# Nanobody substitutions against a putative Se/S carrier protein

A tyrosine on a strand stands out at this site, its polar-tipped ring set among valines, isoleucines, a phenylalanine and several charged side chains. The target is a putative Se/S carrier protein-like domain-containing protein from Clostridium, possibly just one domain of it, and the binder is a nanobody.

Target sequence: MKFKYLVVLVSNNHSTLLYKNLLRKGCEIDLISAPSNISRGCAKAIRFNESDTAIVVQEIKNNKIIVKGIYRIVNENNSISYVPV

Starting nanobody: QLQLVESGGGLVQAGGSMRLSCAASGSFSIIYDGWHRQAPGKQRELVAAIVLLLISYDDSVKGRFTISRDNTKNTVYLQMNSLKVEDTAVYYCAREVLRRMRAQEYWGQGTQVTVSS

Predicted starting complex, target first:
């Protein structure tokens, strides 16, 4: 399974809420520590597939999730980078 | 302040074409652009959307309508072809942006589309 997007959360409360709600809606997601070049500190991020994009954006809106940023995951030449949307 | 201004609506005969425009002000990270419509006595329904990079359409307009975005003009379009009387509605554009780490939703005032037989 190849994740195409990363959403970086500001608080543990919001990361837990979003993660739980996406799992309940059947999304295939991964909760990770935010990459250090995107977020200084111990912020959490969720990786998600392109097919779940609409559900993720809807849950961010409906639950008023505070989001540091949303990034597209780019994998080229054995290197992963994150491009802000 | 982000504002959305629709244009391009009006009267058109069935089978005809029309393009709606939604000009936005401001420069923000866009997470959603959408066109919605509301016919008299009905609930507002989604017609077409761009969510991040994913385009989707309501089944009733697939193959006839095309949503697109021109980032240099900060404008979203809805190209409507093969129009039917049932497409008659007020059309609204909506945009959701990230502003100060929060998703903020904005709506246009709406533009009337009337399809005559």
């Amino acid at each position: 399974m190849k994740f195409k997007y990363l959403v970086v959360l500001v608080s543990n409360n919001h990361s837990t809420l979003l993660y739980k709600n996406l799992l309940r809606k059947g999304c295939e997601i991964d909760l990770i520590s935010a990459p250090s070049n995107i977020s200084r500190g111990c912020a959490k991020a969720i990786r998600f597939n392109e097919s779940d994009t609409a559900i993720v954006v809807q849950e961010i809106k409906n639950n008023k999730i505070i989001v540091k940023g949303i990034y597209r995951i780019v994998n080229e030449n054995n290197s992963i980078s994150y491009v802000p949307v | 302040q982000l504002q959305l201004v629709e244009s391009g609506g009006g009267l058109v005969q069935a089978g005809g074409s029309m393009r709606l425009s939604c000009a936005a002000s401001g420069s923000f990270s866009i997470i959603y652009d959408g066109w919605h419509r509301q016919a008299p006595g009905k609930q507002r329904e989604l017609v077409a959307a761009i969510v991040l990079l994913l385009i989707s359409y309501d089944d009733s307009v697939k193959g006839r309508f095309t949503i697109s975005r021109d980032n240099t003009k900060n404008t979203v379009y809805l190209q409507m072809n093969s129009l039917k009387v049932e497409d008659t509605a007020v059309y609204y554009c909506a945009r959701e942006v990230l502003r100060r780490m929060r998703a903020q939703e904005y709506w246009g005032q709406g533009t009337q589309v009337t399809v005559s037989s």

All structures and binding outcomes here come from computational prediction, and none has been measured. Residues are numbered sequentially along each chain, not by an antibody scheme. Each mutant is built on and compared with the working design, the best sequence so far. At first that is the starting nanobody, which cannot be placed on the target with confidence.

1. L98S, in the nanobody's CDR3 loop, reduces predicted binding. A hydrophobic side chain gives way to a small polar one, but neither version has a reliable pose, so contacts cannot explain the difference.

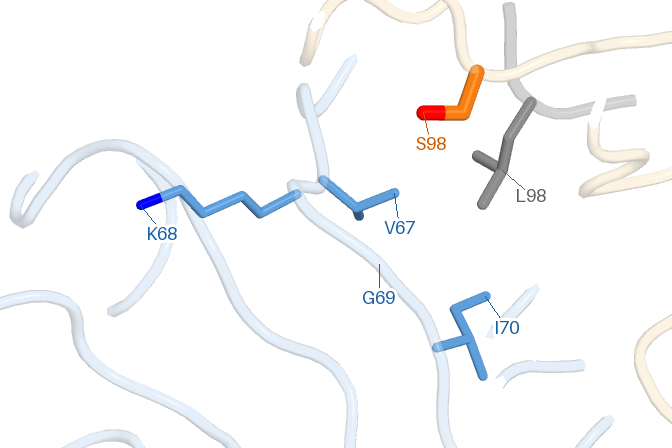
L98S, with the old side chain in gray, the new one in orange, and target residues Val67, Lys68, Gly69 and Ile70 in blue. Here and below, any dashes link polar atoms that lie close in one sampled model; the discussion ignores those that don't recur across predictions.

2. L52F, in CDR2, is expected to give a weaker binder. Phenylalanine keeps the position hydrophobic while adding a rigid ring. The pose is still uncertain, which leaves the cause open, and leucine stays.

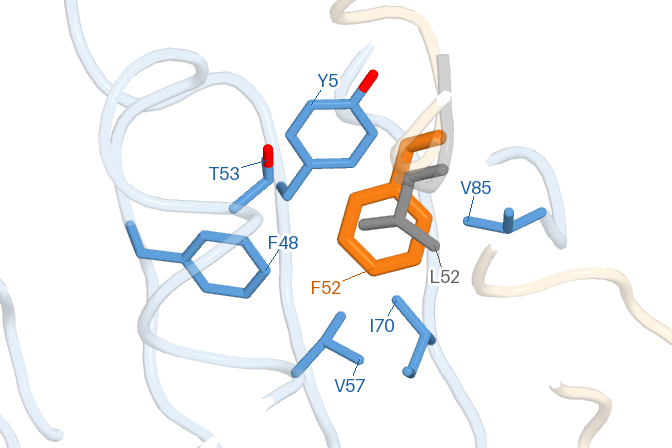
L52F with target residues Tyr5, Phe48, Thr53, Val57, Ile70 and Val85.

3. L54K, also in CDR2, greatly improves predicted binding. The nanobody now has a well-defined pose, with its Lys54 resting against Glu50 on a target helix. A positive side chain probably suits this acidic neighbor better than leucine does, although no salt bridge is modelled. This mutant becomes the working design.

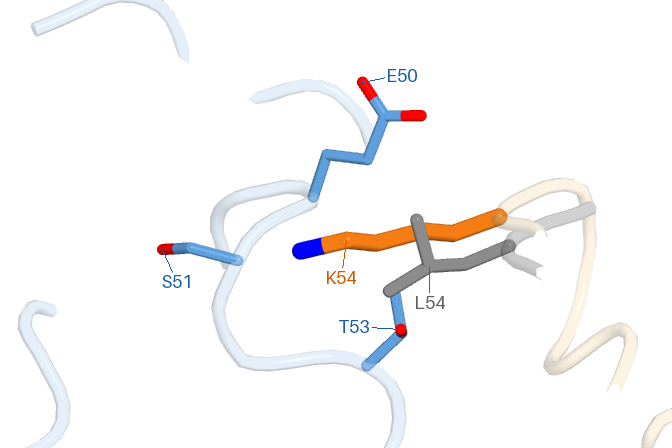
L54K with target residues Glu50, Ser51 and Thr53.

4. With L98V, predicted binding is sharply reduced. The binder's Leu98 lies against target Val67 and Ile70, whereas the valine mutant has no dependable pose. Valine is hydrophobic too, so its failure alongside serine suggests that this patch needs leucine's reach.

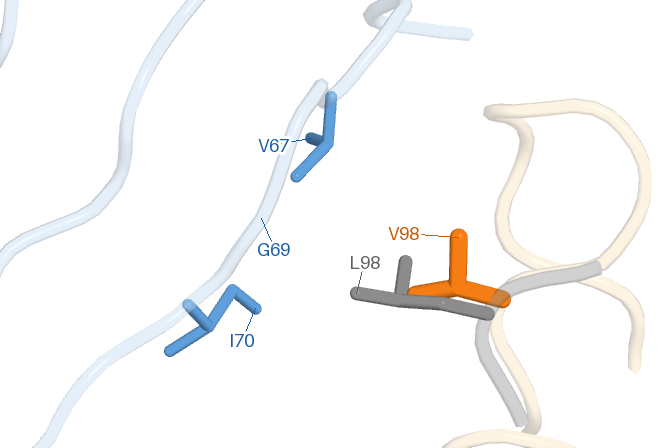
L98V with target residues Val67, Gly69 and Ile70.

5. The CDR3 mutant A103R is expected to be a much weaker binder. The binder's Ala103 touches target Lys61, and with arginine there the pose becomes uncertain. A long, positive side chain beside a lysine plausibly brings charge repulsion.

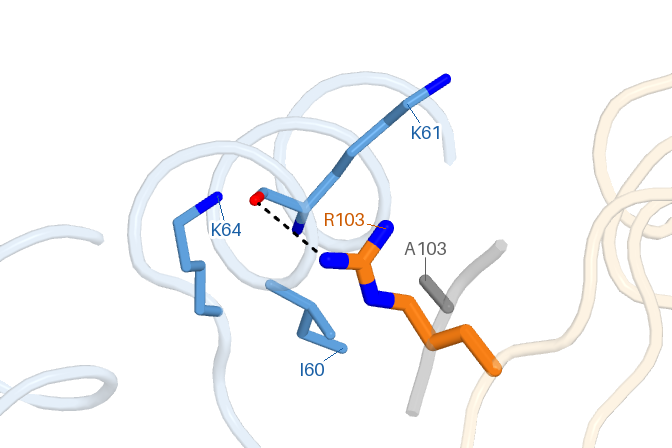
A103R with target residues Ile60, Lys61 and Lys64.

6. V51L, in CDR2, strongly reduces predicted binding. The binder's Val51 fits against Thr53, Ala54 and Val57 on the target's helical face, while the leucine mutant cannot be placed reliably. There may be no room for an extra carbon and a different branching pattern.

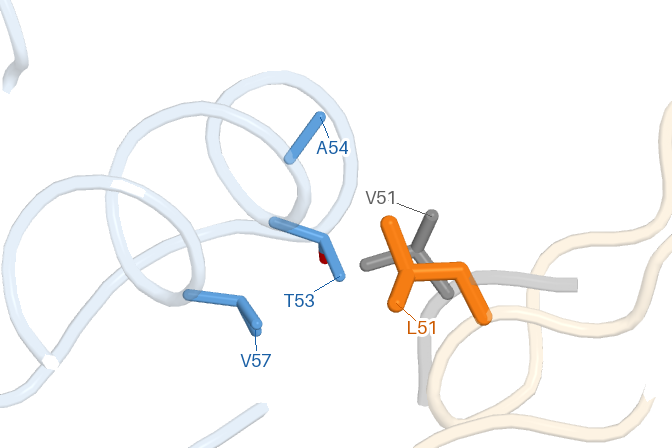
V51L with target residues Thr53, Ala54 and Val57.

7. I31V, in CDR1, reduces predicted binding. The binder's Ile31 leans on target Val57, but valine only grazes that residue and Ile70. The contact between binder Ala103 and target Lys61 also goes. Removing one carbon seems to loosen the hydrophobic fit.

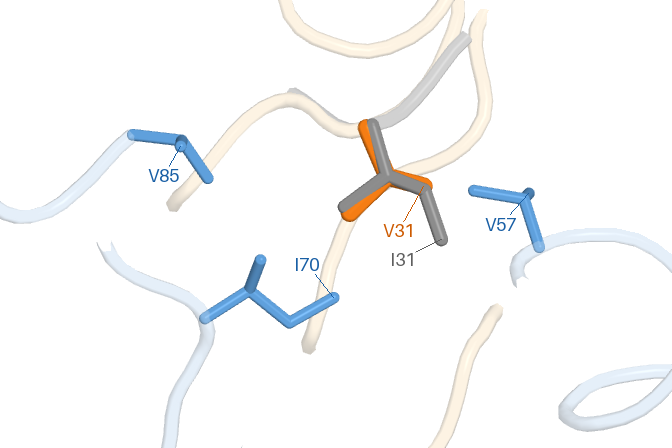
I31V with target residues Val57, Ile70 and Val85.

8. L52D is expected to make a far weaker binder. The binder's Leu52 nestles among target Tyr5, Phe48, Thr53, Val57 and Ile70, and the aspartate mutant has no trustworthy pose. Burying a charge in this largely nonpolar pocket would mean stripping away its water with little in return.

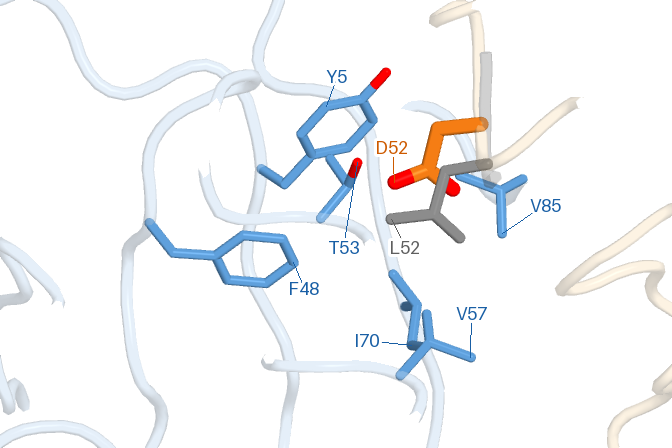
L52D laid onto the working design's pose, with target residues Tyr5, Phe48, Thr53, Val57, Ile70 and Val85.

9. With E96D, in CDR3, predicted binding is greatly improved. Both acids touch target Lys61 and form a salt bridge with it. Nearby, binder Glu105 gains a contact with that lysine while binder Ala103 loses one. The shorter acid may seat the loop better, though these contacts hardly account for so large a gain. E96D joins the working design.

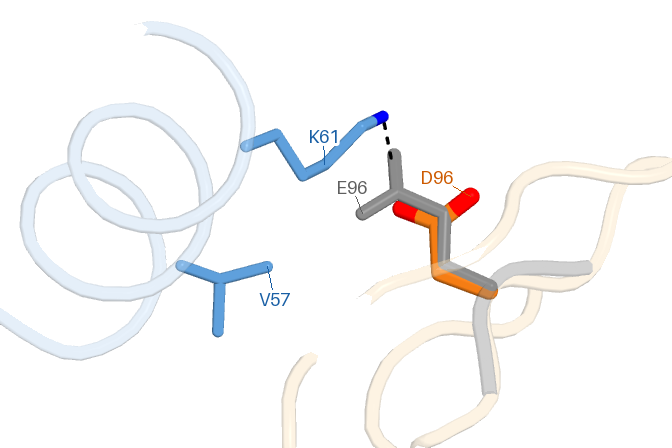
E96D with target residues Val57 and Lys61.

10. K54R reduces predicted binding. Arginine keeps lysine's contact with target Glu50, adds a hydrogen bond to its backbone and reaches target Ser51. However, binder Glu105 loses its contact with target Lys61, so the local gains may come at the expense of fit elsewhere. Lysine stays.

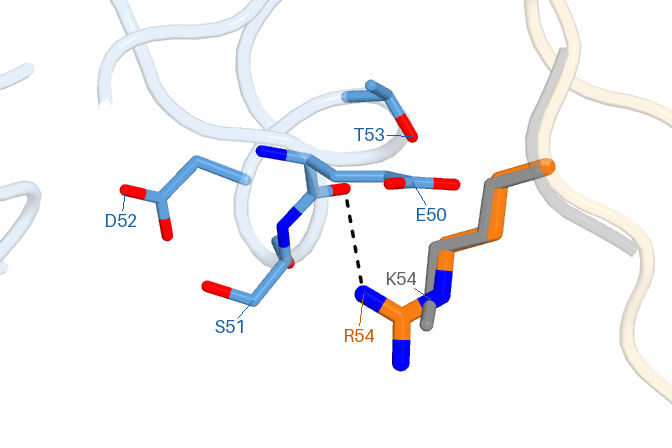
K54R with target residues Glu50, Ser51, Asp52 and Thr53.

11. The A103I mutant is expected to be a stronger binder. Alanine now only brushes target Ile60 and Lys61, whereas isoleucine packs against both, probably because it offers nonpolar bulk without arginine's charge. Elsewhere, binder Ser29 gains a hydrogen bond to the backbone of target Val85, and binder Leu52 trades target Val57 for Val85. Binder Leu53 and Leu98 lose touch with target Arg72 and Ile70, respectively. A103I is carried forward.

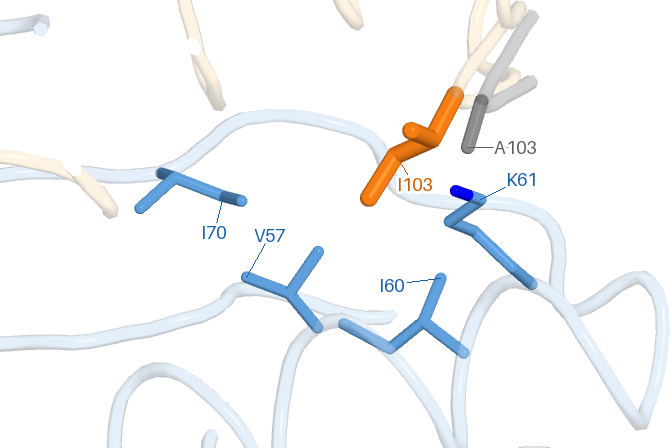
A103I with target residues Val57, Ile60, Lys61 and Ile70.

12. S29P, in CDR1, leaves predicted binding essentially unchanged. Serine's hydrogen bond to the backbone of target Val85 is replaced by proline resting on the same residue. The exchange looks about even, and the working design keeps serine.

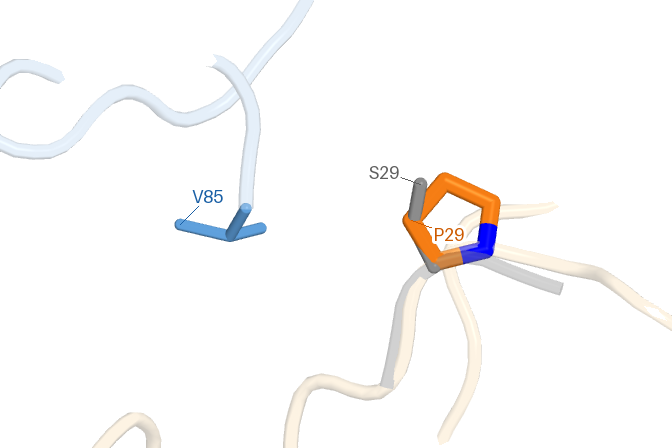
S29P with target residue Val85.

13. S29P+L53G+S56T, spanning CDR1 and CDR2, improves predicted binding. Binder Pro29 again rests on target Val85. The backbone hydrogen bond from binder Leu53 to target Tyr5 disappears, and glycine only skims Tyr5 and Glu50. In its place, binder Leu52 makes a backbone hydrogen bond to Tyr5, and binder Val51 makes one to target Thr53. Binder position 56 has no persistent contact before or after. Glycine's flexibility may let CDR2 settle, but the gain cannot be assigned to one substitution. All three enter the working design.

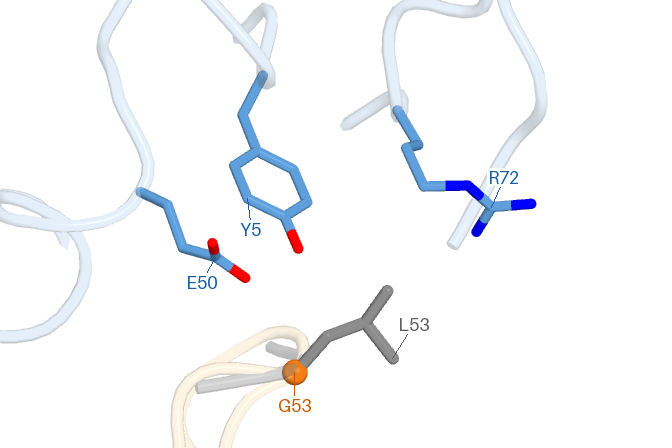
L53G with target residues Tyr5, Glu50 and Arg72.

14. After I30V, in CDR1, predicted binding is about the same. Either side chain makes only glancing contact with target Val85, so the missing carbon probably matters little. Isoleucine stays.

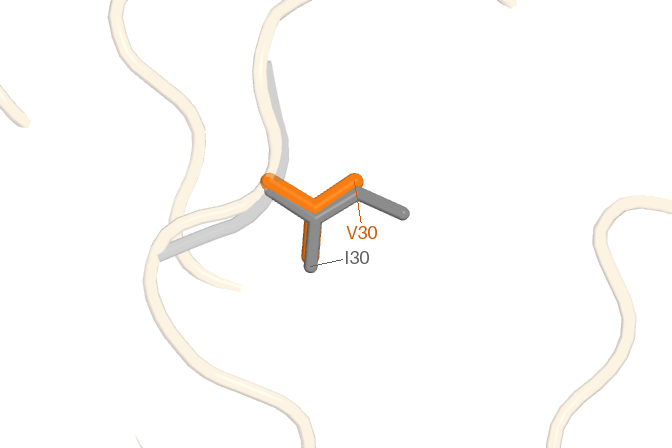
I30V, with no target residue close enough to be drawn.

15. I31K is expected to give a much weaker binder. Lysine leaves isoleucine's partner, target Val57, for Ile70 and Val85, and hydrogen-bonds to the latter's backbone. Binder Leu52 picks up Val57, and binder Arg102 bonds to the backbone of target Lys64. Against that, the binder's Pro29 and Leu98 lose target Val85 and Val67, respectively, and its Val51 loses the hydrogen bond to target Thr53. A charge on this hydrophobic surface likely costs more than the new contacts repay.

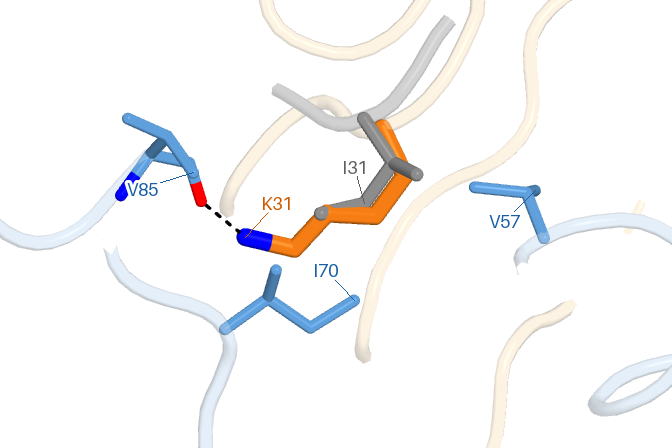
I31K with target residues Val57, Ile70 and Val85.

16. G53I greatly reduces predicted binding. Like glycine, isoleucine scarcely meets target Tyr5 and Glu50. Yet binder Val51 and Leu52 lose their backbone hydrogen bonds to the target, and binder Pro29 comes away from target Val85. A residue branched close to the backbone may prevent the loop shape that those bonds require.

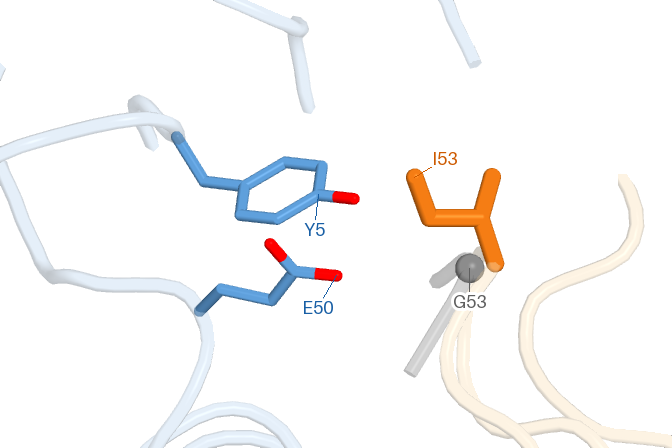
G53I with target residues Tyr5 and Glu50.

17. With L52W, the nanobody is expected to be a far weaker binder. Tryptophan touches the same target residues as leucine (Tyr5, Phe48, Thr53, Ile70 and Val85) but lacks the backbone hydrogen bond to Tyr5. Binder Val51 loses its hydrogen bond to target Thr53 and its contact with target Ala54. Binder Pro29 loses target Val85, although binder Ile103 gains target Val57. The large ring probably wedges CDR2 out of position, a reading consistent with the phenylalanine result.

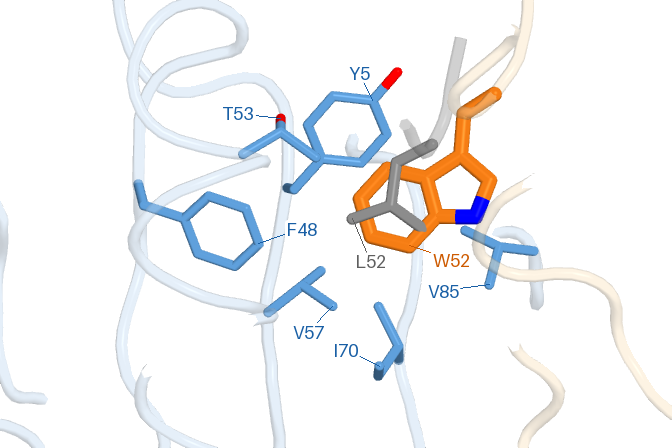
L52W with target residues Tyr5, Phe48, Thr53, Val57, Ile70 and Val85.

The best design overall is mutant 13, which differs from the start by S29P+L53G+L54K+S56T+E96D+A103I. Its interface is modelled with confidence, and it is expected to be a much stronger binder than the starting nanobody.

Final nanobody: QLQLVESGGGLVQAGGSMRLSCAASGSFPIIYDGWHRQAPGKQRELVAAIVLGKITYDDSVKGRFTISRDNTKNTVYLQMNSLKVEDTAVYYCARDVLRRMRIQEYWGQGTQVTVSS

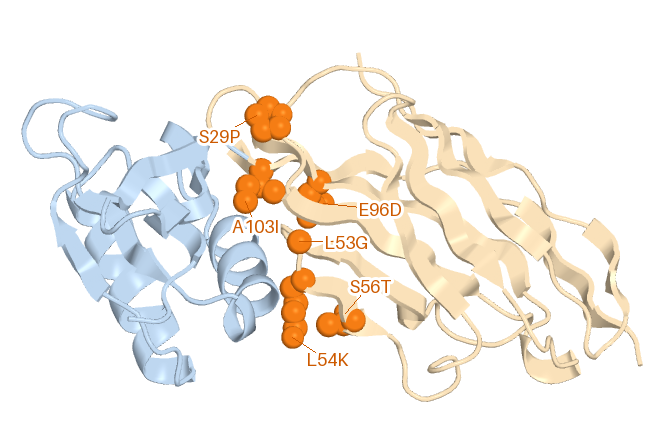
The final complex, with the target in pale blue, the binder in pale orange and the side chains that differ from the start as orange spheres.

What does this target want from a binder? The predictions favor closely sized aliphatic side chains across its hydrophobic surface. Binder Leu52 fills the pocket around target Tyr5 and Phe48, binder Val51 and Ile31 cover target Val57, and binder Leu98 reaches target Val67 and Gly69. Binder Ile103 adds packing against target Ile60 and Lys61. The binder's Met101 and Arg102 both touch target Ile66, and Met101 pairs backbone to backbone with target Val67, but neither position is varied here.

The predictions also favor complementary charges, with binder Lys54 beside target Glu50 and binder Asp96 and Glu105 forming salt bridges to target Lys61. Glycine is preferred to isoleucine at binder position 53, apparently because it lets its neighbors make backbone hydrogen bonds. On the binder, the predictions argue against aromatic rings or aspartate at 52, leucine at 51, shorter side chains at 31 or 98, positive charge at 31 or 103, and arginine in place of lysine at 54.